# Reading a minibinder interface on an MmcQ/YjbR protein

The target was a bacterial DNA-binding protein of the MmcQ/YjbR family. Its site consisted mostly of loops, with a few strand residues, and mixed aromatic side chains with lysines and arginines.

Target sequence: MTTREEALAYCLTFPNVYQDAPFHDDNWQLARYKKNKKTFALVYERGGSIWVNVKVAPEWRDFWRQTYEAVIPGWHQNKEHWNTIILDGSVPENDIKRMIAESYDLIVGKAARKTVRKTKKIVQD

Starting binder, a helical miniprotein of 66 residues: QEMSPAELEAYARSVMEKVKTLFEDDGDPPDEKDHVGFAIETATVAPSQRAEMVRLLREIFKELVQ

Structure prediction before any mutation:
Amino acid sequence: MTTREEALAYCLTFPNVYQDAPFHDDNWQLARYKKNKKTFALVYERGGSIWVNVKVAPEWRDFWRQTYEAVIPGWHQNKEHWNTIILDGSVPENDIKRMIAESYDLIVGKAARKTVRKTKKIVQD
Amino acid sequence: QEMSPAELEAYARSVMEKVKTLFEDDGDPPDEKDHVGFAIETATVAPSQRAEMVRLLREIFKELVQ
């Protein structure tokens, strides 16, 4: 997963979601939950790559950052609760999908997903 | 062309209100660097007015947090 279209297509598979571009700069495309209008993924181009901001549970925040160089503290967002995934091809598609799904679960009020543990490896290229 | 001073302030308020509304959620404290950074990255402003836009966004952020 490396394109804006791929990331947004996955975001839009979740129940009761919509895509929004509320800013004057249409580079920032938001995946939002209809029932509370909260954003669970922000998809944008920066530095020649697609970047995705996701909300993250504190207990998983540092794991993702330590596992992938392409996972950094949330750009323009709270660094304790948001990560940014740089879609440069170094993060496996299944882990990108997991982080998006975890963000969705947080904004709809679900507990953090536990199935991510099977994909926690120190080295992934 | 460039916006008048009044137009620029009105635009800065519009942008900051959108940023605030989008990031009103259930626990994240407001942060000037993040909110202003997001606002200026998503704004459309002449390069000559970018510094004044940033100044206005910071002032408006302080007003909204009070």

All structures and effects described here were model predictions, and none was tested experimentally. Each trial mutated the template, meaning the best design up to that point. Residues belong to the binder unless marked as the target's.

## Helix 2 and the scaffold

In trial 1, the E41W change decreased the binder's predicted affinity. E41 had formed a salt bridge with target R46, hydrogen-bonded to target W75 and H76, and rested against target W28. Tryptophan removed the charge and added bulk, and the variant could not be placed reliably.

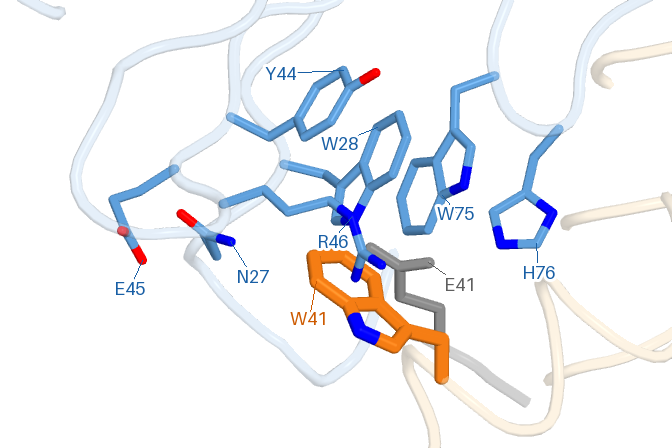
E41W near target R46, W75 and H76, with the old side chain gray, the new one orange and target residues blue. Dashes in these pictures mark polar contacts in a single prediction; the description keeps to bonds found in a majority of the models.

In trial 2, L64M appeared inconsequential for modelled binding. Neither side chain made lasting contact with the target from helix 3. D26 gained a hydrogen bond to target W82, but the template kept L64.

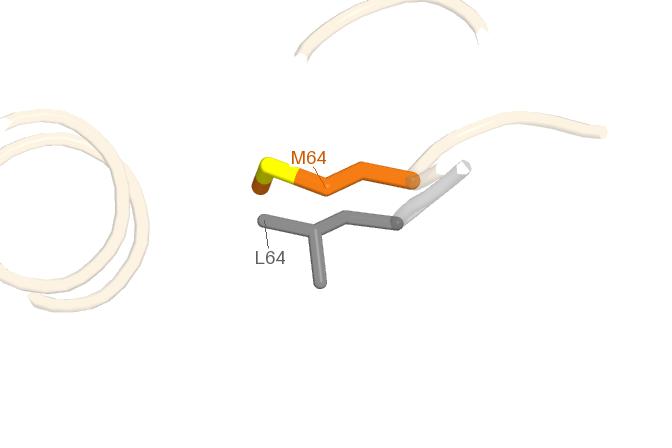
L64M, with no target residue close enough to draw.

Against the template, T42S in trial 3 left predicted binding about the same. Threonine had touched target F23 and W28, whereas serine reached only the former. E41 also lost touch with target W28, suggesting that these contacts were dispensable.

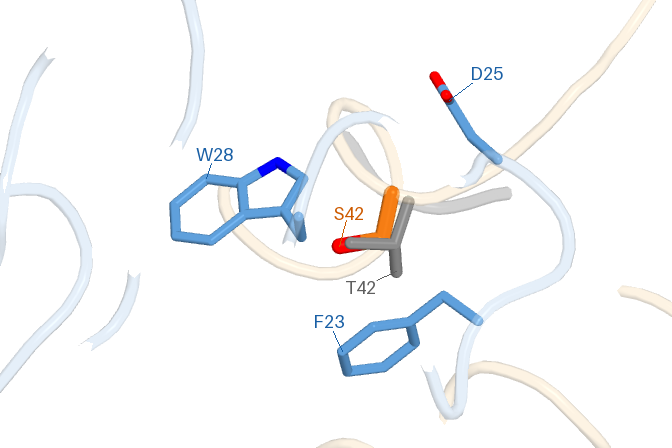
T42S beside target F23, D25 and W28.

With E41R in trial 4, computed binding went down. No dependable bound structure emerged, plausibly because a positive side chain now faced target R46, formerly a salt-bridge partner.

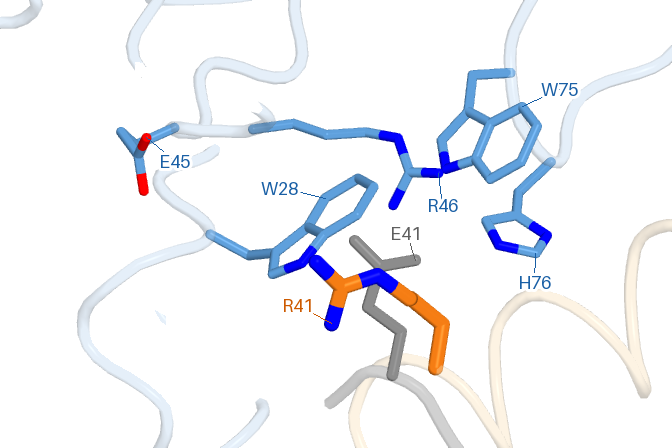
E41R near target R46, W75 and H76.

As a result of E41D in trial 5, predicted affinity increased, and the variant became the template. The shorter acid held on to target H76 but lost its other partners. Meanwhile, D25 gained a salt bridge to target R32, and D26 a hydrogen bond to the backbone of target T39, so the benefit may have arisen on helix 1.

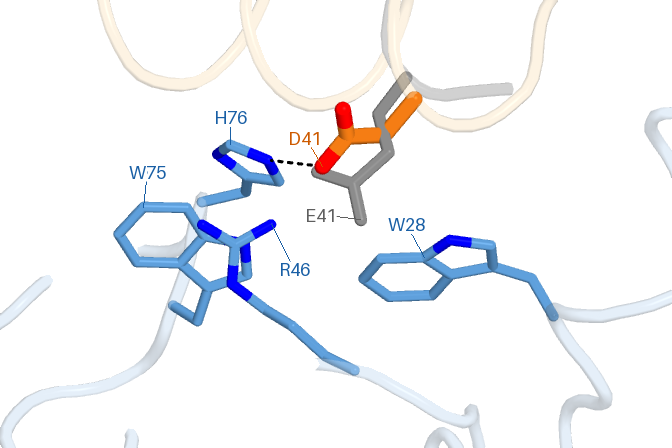
E41D among target W28, R46, W75 and H76.

F38M, in trial 6, was favorable for predicted binding and was carried forward. Both side chains lay against target F23, W28 and H76, but methionine exchanged target L42 for Q77. A flexible hydrophobic chain perhaps fitted among these rings more easily.

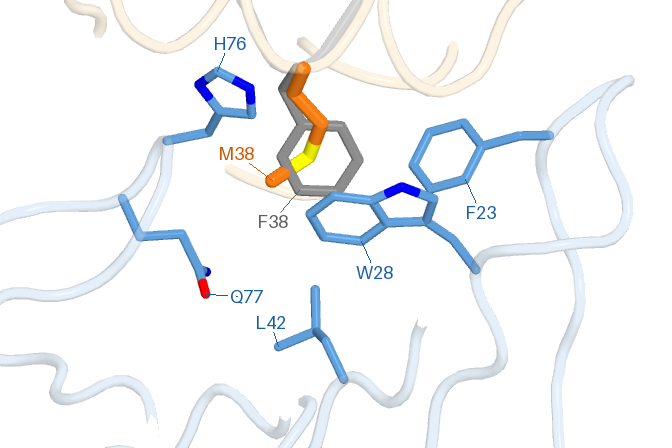
F38M among target F23, W28, L42, H76 and Q77.

In trial 7, the G37I change sharply decreased expected affinity. The glycine backbone had hydrogen-bonded to target H76, and isoleucine left no trustworthy placement. Its branched side chain probably obstructed that close approach.

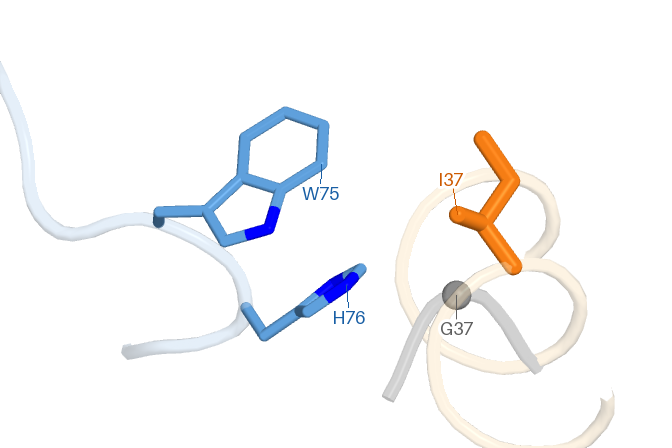
G37I beside target W75 and H76.

In trial 8, D34N and A43G together appeared beneficial to modelled binding, and both entered the template. N34 stayed against target H76 and Q77, trading a salt bridge with target K79 for a hydrogen bond to the target Q77 backbone. Loop residue 43 lost a glancing contact with target D25. Elsewhere, the D26 backbone bonded to target K38, and M38 left target Q77. Neither mutation could be credited alone.

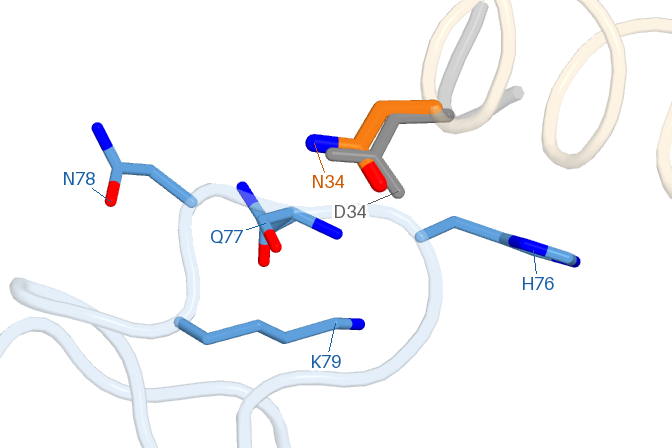
D34N near target H76, Q77, N78 and K79.

## Helix 1 and its neighbours

Against the template, D26N in trial 9 was predicted to leave binding essentially unchanged, so D26 stayed. Aspartate had hydrogen-bonded to target K38 and T39. Asparagine touched both and retained the bond to the target T39 backbone, suggesting that charge was not essential here.

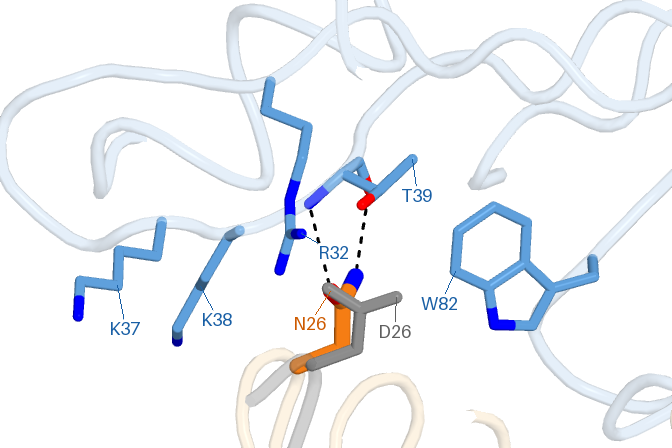
D26N near target R32, K38, T39 and W82.

With Y11S and D41L in trial 10, computed binding fell steeply, and no reliable complex formed. Y11 had leaned on target H24, while D41, in this template, paired with target R46 and hydrogen-bonded to target W75 and H76. Losing the ring, the acid or both could have been responsible.

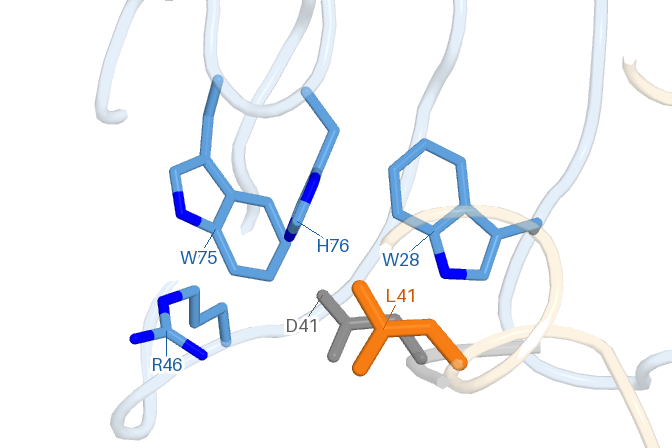
D41L among target W28, R46, W75 and H76.

As a result of F23L in trial 11, predicted affinity decreased greatly. The binder's phenylalanine had only grazed target H76, and leucine settled against target Q77. Although L22 and D28 gained contacts, D26 lost its hydrogen bonds to target K38 and T39. The ring may therefore have helped position the end of helix 1.

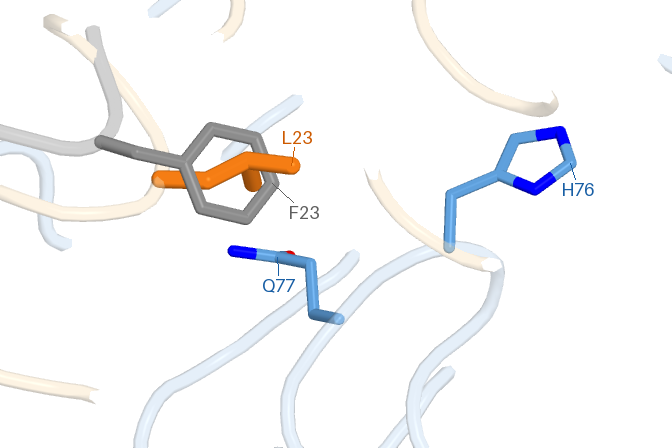
Binder F23L beside target H76 and Q77.

V15S, in trial 12, was favorable for modelled binding and joined the template. Valine had made no consistent target contact, whereas serine hydrogen-bonded to target H24, a plausible source of the gain. T42 also gained a backbone-to-backbone bond with target D25, and M38 exchanged target F23 for Q77.

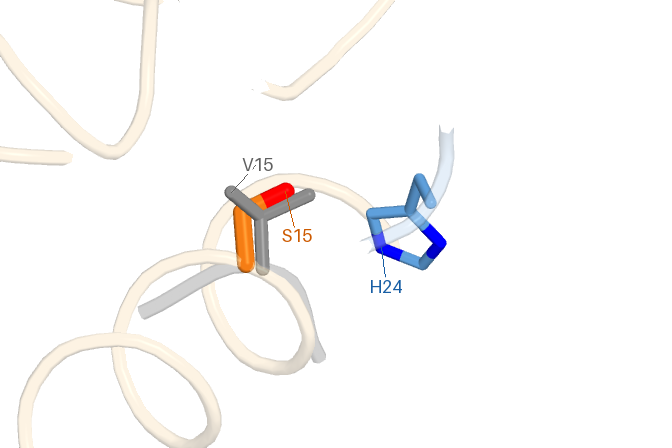
V15S beside target H24.

In trial 13, the D25Q and D28M changes decreased predicted affinity. The salt bridge from D25 to target R32 became a hydrogen bond. Loop residue 28 swapped its hydrogen bond to target W82 for packing against target Q77 and W82, and D26 lost its backbone bond to target K38. Acids seemed better suited to this basic region, though the mutations were not separated.

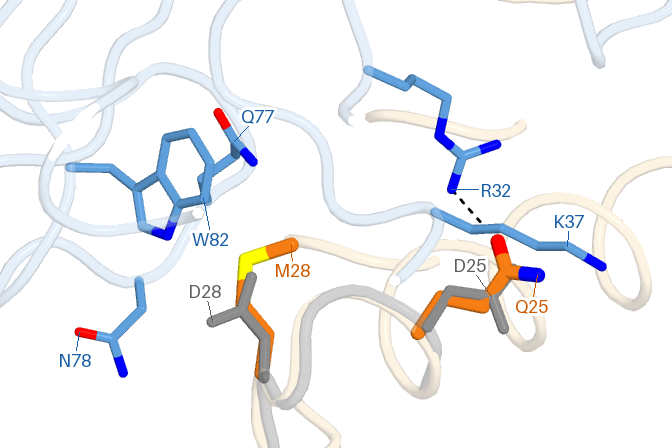
D25Q and D28M near target R32, Q77 and W82.

In trial 14, Y11S with L22S appeared highly detrimental to computed binding. Residue 11 lost target H24, and residue 22 kept target F23 but lost L30. Despite some new contacts with target lysines, the S15 hydrogen bond and D25 salt bridge also disappeared. The larger side chains probably helped seat helix 1, but their individual shares remained unknown.

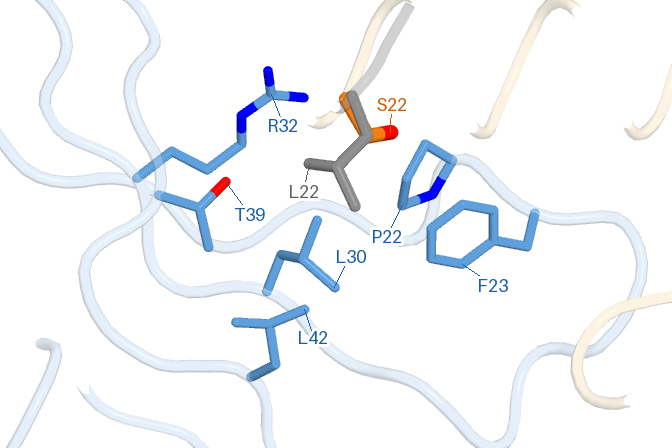
L22S near target F23, L30 and R32.

## The helix faces at target F23 and H76

Against the template, M38N in trial 15 was predicted to give a far poorer binder. Methionine had nestled against target W28, H76 and Q77. Asparagine engaged target H76 and K79, with the binder sitting differently. Since phenylalanine had also served here, the position seemed to need a hydrophobic group.

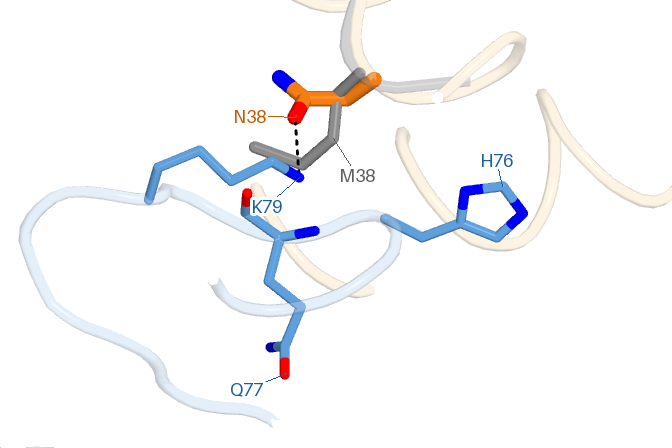
M38N near target H76, Q77 and K79, with the old binder laid onto the new pose.

With V19W in trial 16, expected binding went far down. Valine had only brushed target F23. Tryptophan made fuller contact, but K18 lost target F23 and H24, and S14 lost its hydrogen bond to target H24. The large ring probably pushed this target loop away from helix 1.

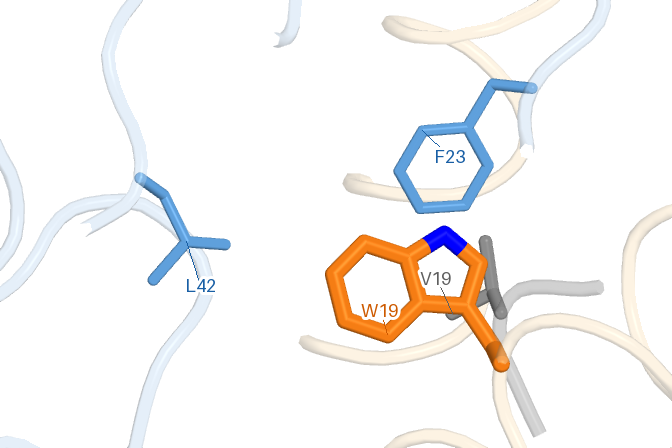
V19W beside target F23 and L42.

As a result of G37R and T42V in trial 17, modelled affinity dropped sharply. Arginine lay against target H76 without glycine's backbone hydrogen bond, while valine preserved threonine's contacts. D26 and M38 also lost contacts, though new ones formed at F23 and D26. Bulk at 37 was the likelier cause, given G37I, but neither mutation was tried alone.

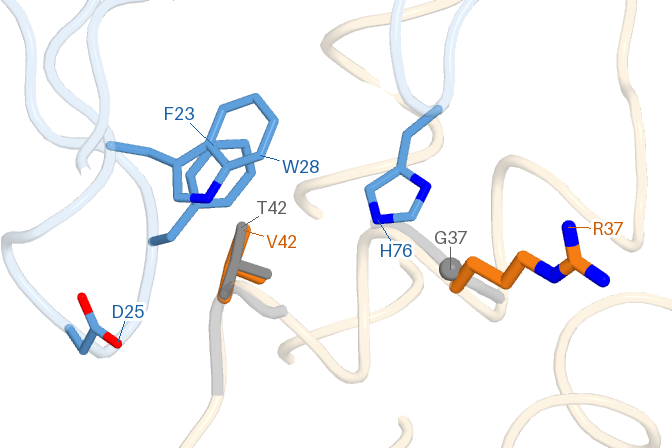
T42V and G37R near target F23, D25, W28 and H76.

G37S, in trial 18, was neutral for predicted binding, and glycine stayed. Serine touched target H76 and supplied a hydrogen bond in place of the backbone one, while D41 lost its bond to target W75. There was apparently room for a small side chain.

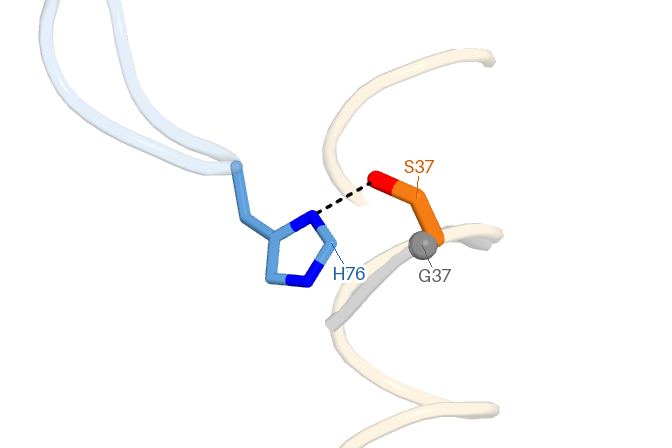
G37S beside target H76.

In trial 19, the D41E change did not appreciably alter predicted affinity, so D41 remained. Both acids engaged target R46, W75 and H76, and glutamate also reached target W28. Aspartate's earlier advantage thus seemed to depend on the surrounding sequence.

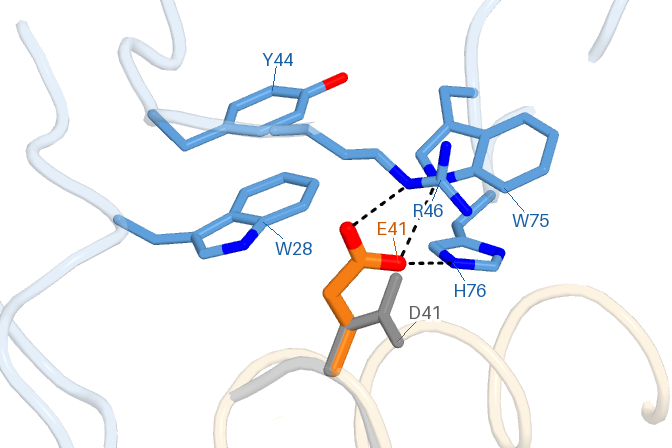
D41E among target W28, R46, W75 and H76.

## The interface as a whole

The best design carried V15S, D34N, F38M, E41D and A43G. It was predicted to bind far better than the start, with a confidently modelled interface.

Final sequence: QEMSPAELEAYARSSMEKVKTLFEDDGDPPDEKNHVGMAIDTGTVAPSQRAEMVRLLREIFKELVQ

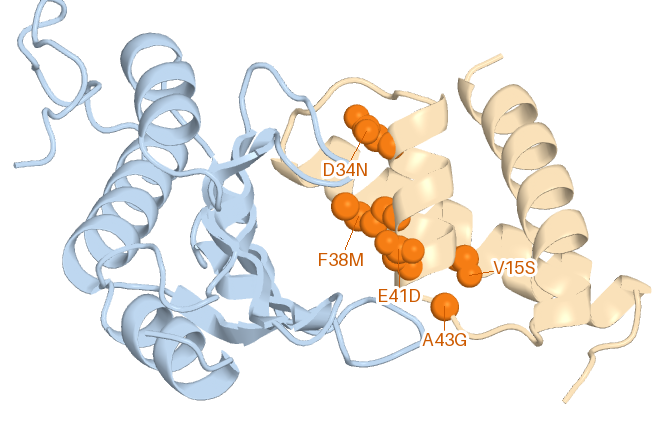
The final complex, with the target pale blue, the binder pale orange and side chains that differ from the start as orange spheres.

On helix 2, the predictions favored an acid at 41 facing target R46, W75 and H76, a flexible hydrophobic residue at 38, and glycine or serine at 37. Position 42 accepted threonine or serine, and N34 was favored in company with G43.

On helix 1, they favored serine at 15 for hydrogen bonding to target H24, a compact residue at 19 and phenylalanine at 23. Position 26 accepted aspartate or asparagine. Paired mutations supported, less directly, keeping Y11 and L22 for packing and the acids at 25 and 28 for target R32 and W82.

The changes to avoid, according to the predictions, were bulk at 19 or 37, a short polar residue at 38, loss of the ring at 23 and removal of the acid at 41.